# Tuning a nanobody against an Armatimonadota cysteine methyltransferase

The starting design is a 120-residue nanobody that sits across a helix and the following loop of a cysteine methyltransferase from an Armatimonadota bacterium.

Target sequence: MNLRDHAFDLVRQIPKGKVTSYGDIADALPGRIPARTVGQWMASCPEGVPWWRVVGRDGGLPIARRGPGLAEEQRRRLARERVHWTEDDRVDMARCRWLPP

Starting nanobody: EVQLVESGGGLVQAGGSLRLSCAASGFTISKYITYWYRQAPGKEREWVAAIRRTGGTSYADSVKGRFTISRDNSKNTVYLQMNSLKPEDTAVYYCNVLDLNGRLGPGDYWGQGTQVTVSS

In silico complex, binder last:
């Protein structure tokens, strides 16, 4: 199984209402994988992978840089899953962060 | 009791301007993210612009520099100023609010849409 497929399997494990950072995914993979590589994979992942549950370390939504409207779609999906948000419209990582096994 | 009412659509010649309004009742619009979307015949609905609770704005590439989203809290209304209109801007424009914290039930409300038609 390649690292990209391994990353997707980790993302599938993130529970509804929780999030994981790109760095947390990268750290759970074998080798030294940059967080930006995980970001590339999330922007082009297969159907059924809950890419919206992967966020920036500070709860921001850096997927905005990868295409128009992607951050807005991510907010919508996370709000439907009832994640907690800070007053600055970042995901509340203290309450919502989930670490891959 | 929660309502979004869109207005300001119509027929305009290319190069012209229109201002769309999204008036909210039953809630305070500044506590939510407000979006404009549009849907042209035979196409999927596409995002156009957003204004966040903080006042920060964002735009689709196809409208940057031509469209401006704004909010007037005293009128509980969000606007979309559309300048330099092109025939490809022809669409039904929808206002949508998103409740990040779920206080409006499922957290997602849409207006009925307003038609914008840009003739060449």
């Amino acid at each position: 199984m390649n690292l990209r497929d391994h990353a997707f399997d980790l993302v599938r494990q993130i529970p509804k209402g929780k999030v994981t950072s790109y760095g947390d995914i990268a750290d759970a993979l074998p080798g030294r994988i940059p967080a930006r590589t995980v970001g590339q994979w999330m922007a082009s992942c297969p159907e059924g992978v809950p890419w919206w549950r992967v966020v920036g370390r500070d709860g921001g939504l850096p997927i905005a840089r990868r295409g128009p409207g992607l951050a807005e779609e991510q907010r919508r999906r996370l709000a439907r899953e009832r994640v907690h948000w800070t007053e600055d419209d970042r995901v509340d990582m203290a309450r919502c962060r989930w670490l891959p096994p | 009791e929660v309502q979004l009412v869109e207005s300001g659509g119509g027929l305009v010649q290319a190069g012209g301007s229109l201002r769309l309004s999204c008036a909210a009742s039953g809630f305070t619009i500044s506590k939510y993210i407000t979006y404009w979307y549009r849907q042209a015949p035979g196409k999927e609905r596409e995002w156009v612009a957003a204004i966040r609770r903080t006042g920060g704005t964002s735009y689709a590439d196809s409208v940057k520099g031509r469209f401006t989203i704004s909010r007037d809290n005293s009128k509980n209304t969000v606007y979309l100023q559309m300048n330099s209109l092109k025939p490809e801007d022809t669409a039904v424009y929808y206002c949508n609010v998103l409740d990040l914290n779920g206080r409006l039930g499922p957290g997602d409300y849409w207006g009925q849409g307003t038609q914008v038609t840009v003739s060449s």

Numbering is sequential along each chain, with no antibody scheme. Every residue mentioned from 68 to 89 is the target's, and all others are the binder's.

The target helix presents E72, R75, R76, A79 and R80. Binder Y35, W47 and S58 gather around E72, while Y37 and N96 hydrogen-bond to R76. L98 lies against the helix, and D108 pairs with R76 and R80. On the target loop, binder L100 rests against W85, and R53 forms a salt bridge with D89.

All structures and effects on binding here are computational judgments, drawn from a structure prediction model's view of the interface rather than from measurement. Each mutant is compared with the parent, meaning the best design so far.

## The CDR3 leucines and their neighbours

Mutant 1 combines T54H, L98E and N101R. In the parent, L98 lies against target R75, R76 and A79, while T54 skims the acidic E87–D89 stretch and N101 grazes R82 and W85. The set is predicted to be severely damaging. No reliable pose emerges, so there are no new contacts to read. Glutamate looks attractive beside arginines, but this spot may need a nonpolar group to cover their carbon stems and A79.

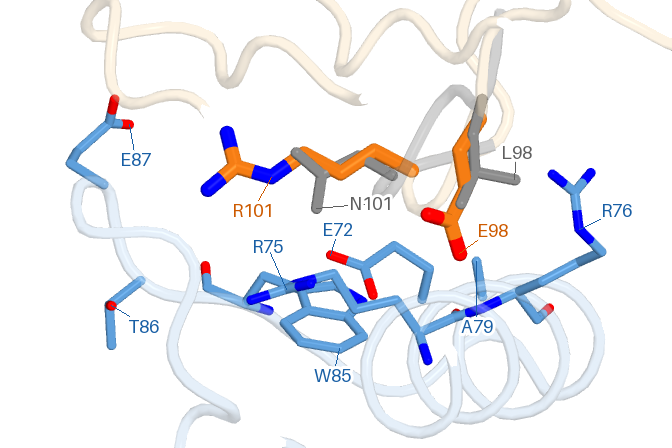
L98E and N101R laid onto the parent's pose near target E72, R75, R76, A79 and W85, with old side chains gray, new ones orange and target residues blue. Here and below, any dashes link polar atoms that lie close in one sampled model; the description keeps to bonds found in a majority of the models.

Mutant 2 carries R52Y, N96W and L100V. R52 sits near the like-charged target R75, N96 hydrogen-bonds to R76, and L100 contacts W85 and D89, with a backbone bond to W85. This mutant is predicted to bind far more weakly, and it cannot be placed with confidence. Tryptophan may crowd R76, or valine may fall short of W85, but the swaps cannot be judged separately.

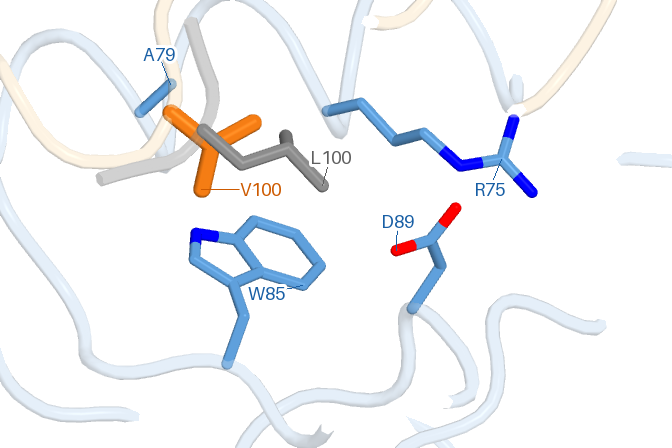
L100V laid onto the parent's pose, with target R75, A79, W85 and D89.

In mutant 3, the swaps are I33S, L98V and L100I. I33 only brushes target R75 and D89, whereas the leucines cover the helix and W85. Predicted binding is much weaker, with no dependable pose. Valine and isoleucine are hydrophobic too, but they branch closer to the backbone, so shape may matter here.

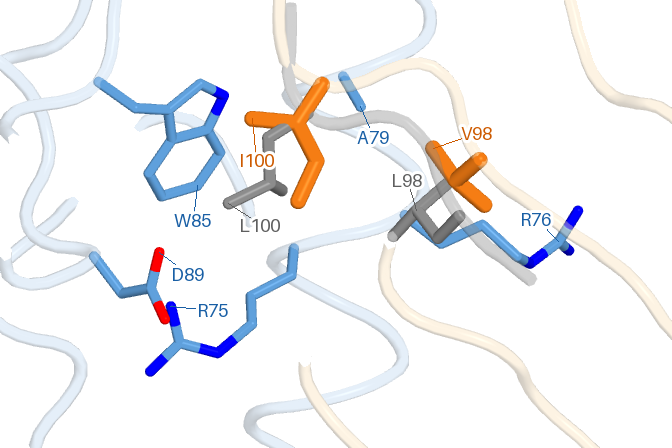
L100I and L98V beside target R75, R76, A79, W85 and D89.

## CDR3 near R82, and CDR2 over the helix

Mutant 4 pairs G102A with D108E. G102 is just within reach of target R82, and D108 forms salt bridges with R76 and R80. The pair is predicted to be advantageous, and this becomes the parent. E108 keeps the salt bridges, and the A102 backbone now hydrogen-bonds to R82. Nearby, binder N101 settles against W85, while R103 leans on R82 and bonds to its backbone. Alanine is less flexible than glycine and may steady the loop, though glutamate's longer reach could also contribute.

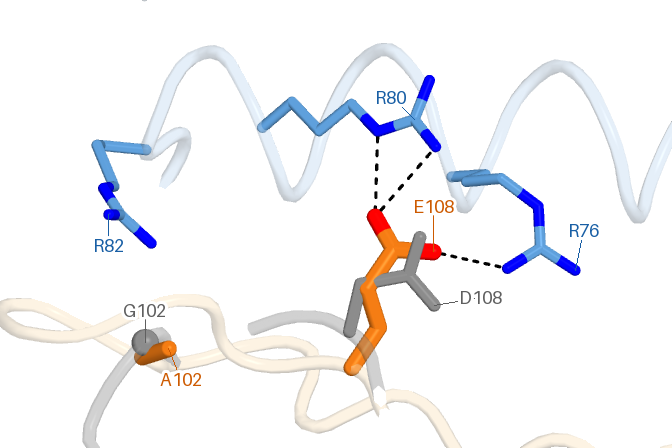
D108E and G102A with target R76, R80 and R82.

Mutant 5 makes R52Y and A102G, replacing the arginine near target R75 and the alanine whose backbone bonds to R82. It is predicted to bind more weakly. Y52 lies against E72 and R75 and hydrogen-bonds to E72, but G102 hardly reaches R82, and the recently gained N101 and R103 contacts disappear. A looser CDR3 probably outweighs whatever the tyrosine offers.

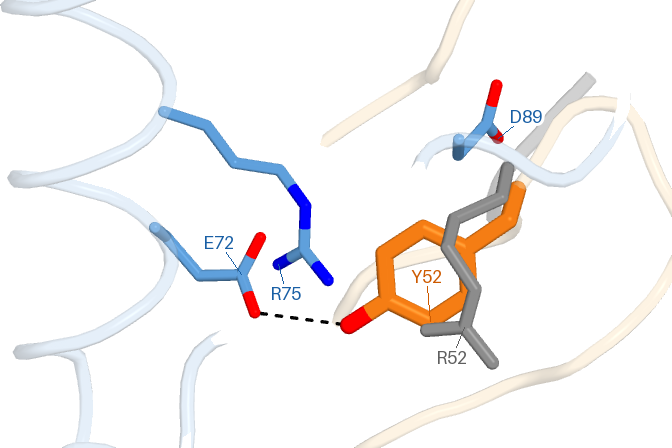
R52Y beside target E72, R75 and D89.

Mutant 6 brings L98F and L100I. In this parent, L98 contacts target R76 and A79, and L100 contacts W85 and D89. The prediction is heavy damage, with no trustworthy pose. A larger ring and a shifted branch point may simply fit this surface less well than the leucines do.

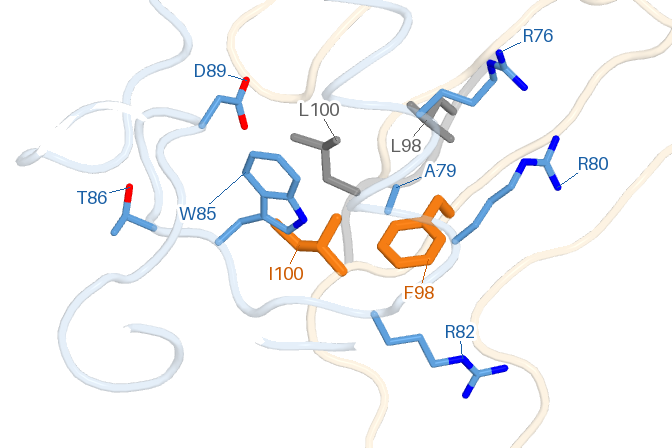
L100I and L98F among target R76, A79, R80, W85 and D89.

Mutant 7 combines A102G, L104T and E108D. A102 bonds to target R82, E108 pairs with R76 and R80, and L104 has no lasting contact. Much weaker binding is predicted. D108 retains the salt bridges and T104 stays off the target, but the R82 bond and the N101 and R103 contacts vanish, as in mutant 5. That repetition points to glycine loosening the loop, although the contacts don't explain the full size of the drop.

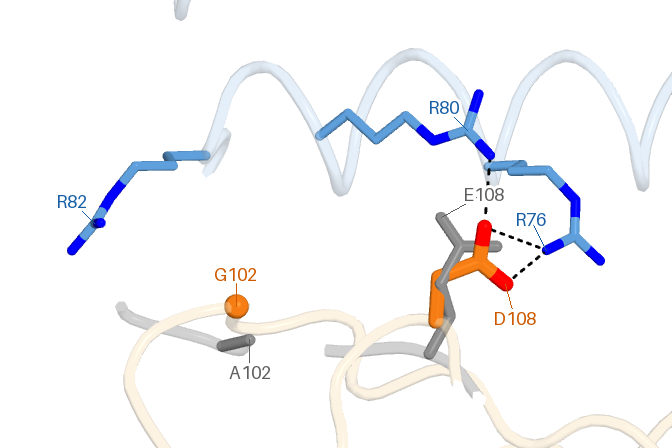
E108D and A102G with target R76, R80 and R82.

Mutant 8 carries R52Y, S58P and G105S. R52 is near target R75, S58 hydrogen-bonds to E72, and the G105 backbone bonds to R82. This one is predicted to bind more tightly, and all three swaps carry forward. Y52 now lies against both E72 and R75 and hydrogen-bonds to each. P58 only grazes E72, S105 has no stable contact, and some A102 and R103 contacts with R82 and V83 are lost. Replacing charge repulsion with a hydrogen-bonding ring plausibly pays for those losses, but R52Y is not tested alone.

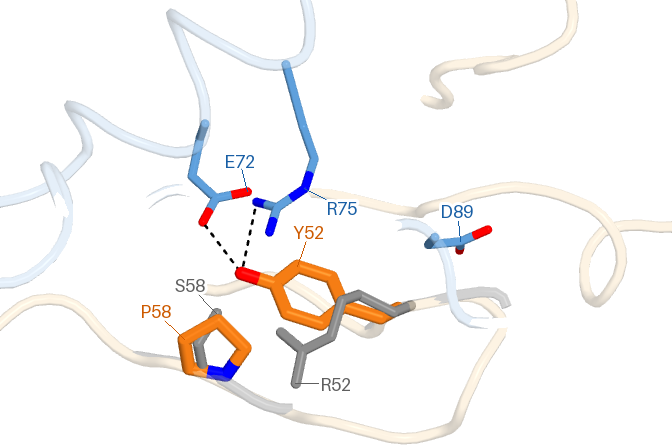
R52Y and S58P near target E72, R75 and D89.

## The centre of the interface, from R75 to W85

The swaps in mutant 9 are Y52F, N96T and N101K. Y52 bonds to target E72 and R75, N96 bonds to R76, and N101 lightly touches W85. Together they are predicted to be very damaging, and the pose is uncertain. Phenylalanine lacks tyrosine's hydroxyl, threonine may not reach R76, and lysine adds positive charge near an arginine-rich surface. Any of these could be responsible.

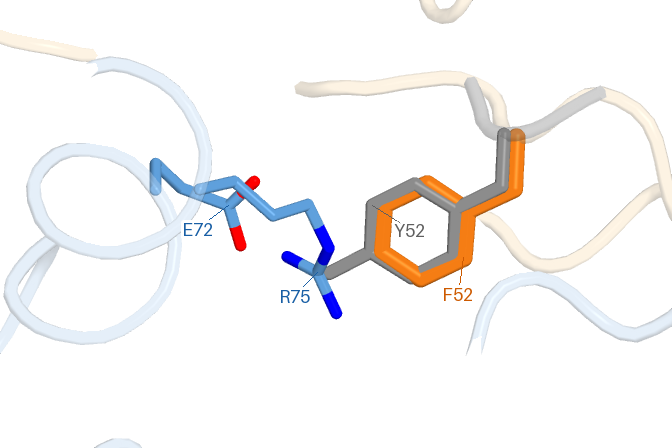
Y52F laid onto the parent's pose beside target E72 and R75.

Mutant 10 makes R53N, L98M and N101S. R53 pairs with target D89 and bonds to the E87 backbone, L98 covers R75, R76 and A79, and N101 skims W85. It is expected to bind far more weakly, and no convincing pose is found. Losing the salt bridge is a likely cost, and flexible methionine may fill leucine's place poorly.

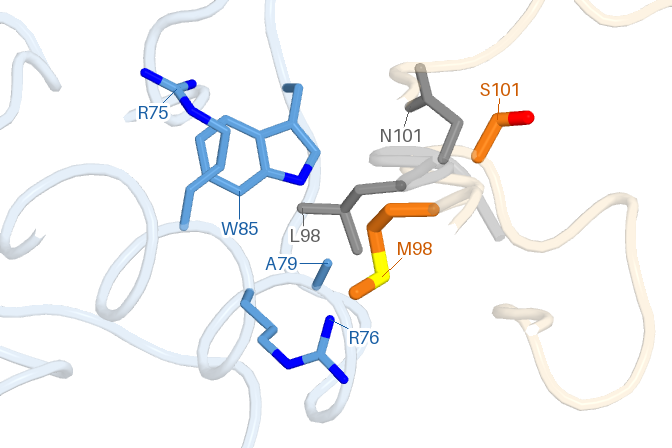
L98M and N101S with target R75, R76, A79 and W85.

Mutant 11 combines A50L, D99N and L100F. A50 and D99 make glancing contact with target E72 and A79, respectively, while L100 nestles among R75, W85 and D89. Predicted binding falls sharply, leaving no reliable placement. Extra bulk at 50 or 100 could push the surfaces apart, and D99N removes a negative charge near the basic helix.

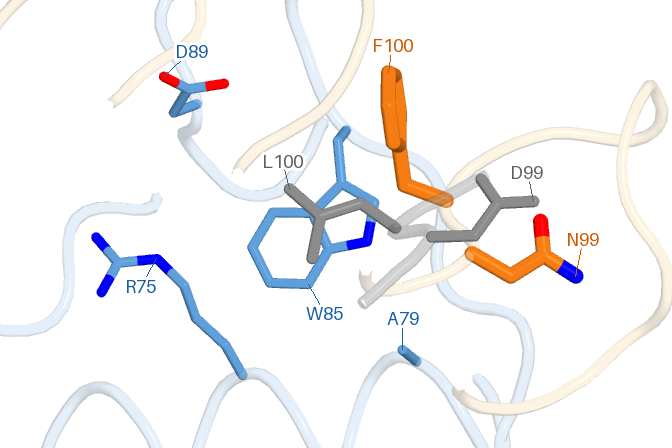
L100F and D99N near target R75, A79, W85 and D89.

## CDR2 at the acidic loop

Mutant 12 pairs T54S with G107K. T54 sits at the fringe of target E87, D88 and D89, and G107 makes no consistent contact. The pair is predicted to be damaging. S54 gains side-chain and backbone hydrogen bonds to D89, and binder R53 presses against D89 and bonds to the T86 backbone, while L100 loses touch with D89. These contacts don't readily explain the decline. K107 stays off the target, but could alter the loop's shape or add unfavorable charge.

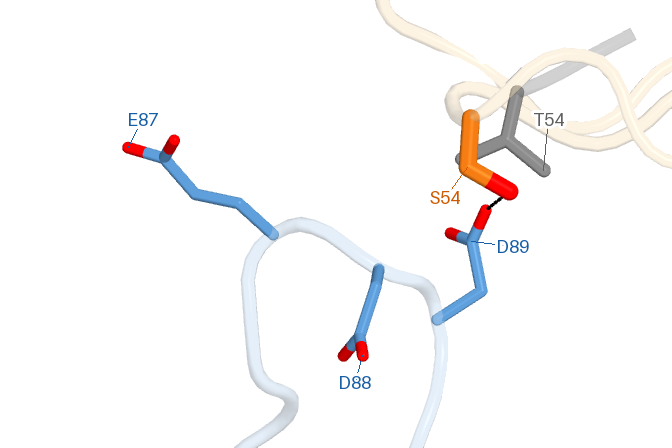
T54S beside target E87, D88 and D89.

Mutant 13 carries I33V, T54S and L104T. I33 rests on target R75, T54 skims the acidic loop, and L104 has no regular partner on the target. Tighter binding is predicted, making this the new parent. S54 again bonds to D89 and now also lies against D88, with the same R53 and L100 changes as in mutant 12. V33 eases away from R75, T104 stays clear, and binder R103 regains its contact with R82. The smaller serine may let CDR2 sit closer to the loop. The comparison casts suspicion on G107K in mutant 12, though I33V or L104T could be helping here.

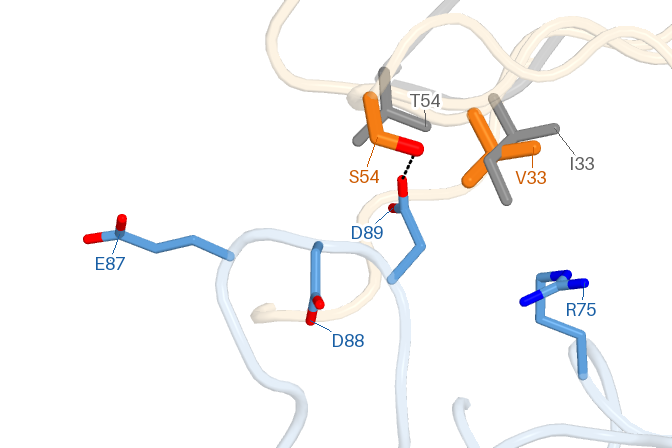
T54S and I33V with target R75, E87, D88 and D89.

In mutant 14, the swaps are S54N, A102S and P106M. S54 engages target D88 and D89, the A102 backbone is again bonded to R82, and P106 brushes R82. This mutant is predicted to bind more weakly. N54 and S102 keep only faint contact, M106 has none that lasts, and binder R103 lets go of R82 and V83. Both CDR2 and CDR3 seem to sit less snugly.

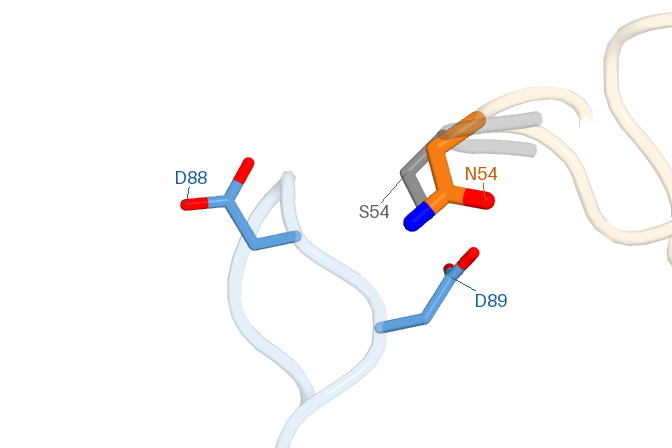
S54N next to target D88 and D89.

## Across the helix and loop

Mutant 15 makes Y35K, R53K and A102G. Y35 lies against target E72 and hydrogen-bonds to it, R53 holds D89 and the T86 backbone, and A102 bonds to R82. The combination is predicted to be highly damaging, without a credible pose. Lysine keeps the charge at 53 but lacks arginine's flat, multi-donor tip. The missing ring at 35 and the flexible glycine at 102 may add to the cost.

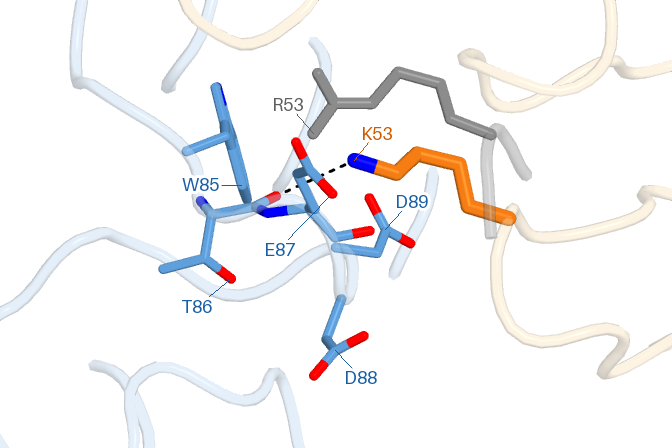
R53K by target W85, T86, E87, D88 and D89.

Mutant 16 combines P58D, L98H and S105M. P58 grazes target E72, L98 covers R75, R76 and A79, and in this parent the S105 backbone bonds to R82. Binding is computed to be much weaker, and the pose is unresolved. Aspartate may repel E72, while histidine puts a polar ring on a patch that seems to suit leucine.

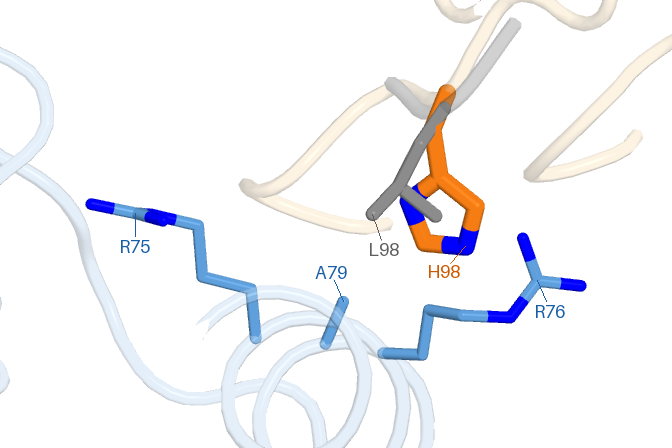
L98H against target R75, R76 and A79.

Mutant 17 carries R53H, S54E and S105N. R53 and S54 both hold target D89, and S105 bonds to R82. These swaps are predicted to be strongly damaging. H53 scarcely reaches E87 and D89, E54 touches D88 without bonding to D89, and N105 leaves the target. Binder L100 and N101 gain contact with D89 and W85, respectively, but L98 and R103 lose some of theirs. Removing a positive charge and adding a negative one beside an acidic loop is the likeliest cause.

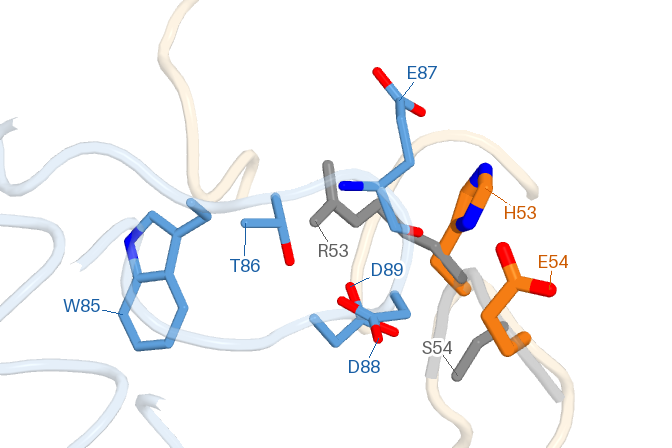
S54E and R53H with target W85, T86, E87, D88 and D89.

## What the target wants from a binder

The best design is mutant 13, predicted to bind far more tightly than the start. It carries I33V, R52Y, T54S, S58P, G102A, L104T, G105S and D108E.

Final sequence: EVQLVESGGGLVQAGGSLRLSCAASGFTISKYVTYWYRQAPGKEREWVAAIYRSGGTPYADSVKGRFTISRDNSKNTVYLQMNSLKPEDTAVYYCNVLDLNARTSPGEYWGQGTQVTVSS

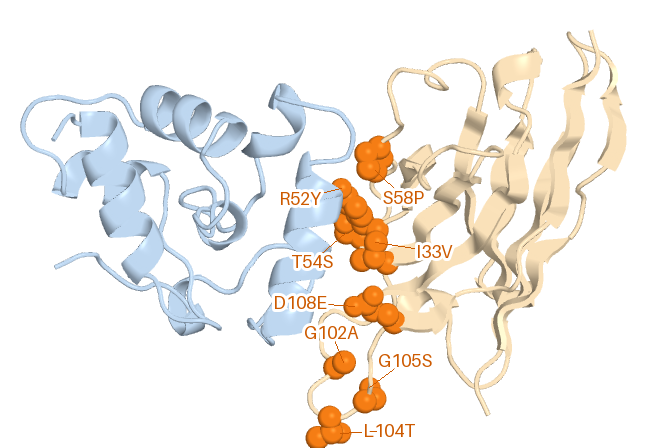
The whole final complex, with the target pale blue, the binder pale orange and side chains that differ from the start as orange spheres.

Every mutant changes several residues, so preferences at single positions are inferences. At the centre, the predictions favor leucine at binder 98 and 100, covering target R75, R76, A79 and W85. Every mutant that replaces either fares far worse, even with another hydrophobic residue.

Around that core, they favor polar partners matched to the local charge. On the helix, that means binder Y35 and Y52 for target E72 and R75, with W47 alongside, Y37 and N96 bonding to R76, and an acid at 108 for R76 and R80. On the acidic loop, it means arginine at 53 and a small serine at 54, both engaging D89. Alanine at 102 appears to help hold CDR3 against R82 and V83.

The predictions argue against reshaping the leucines, replacing R53 or N96, putting glycine or serine at 102, or placing like charges face to face.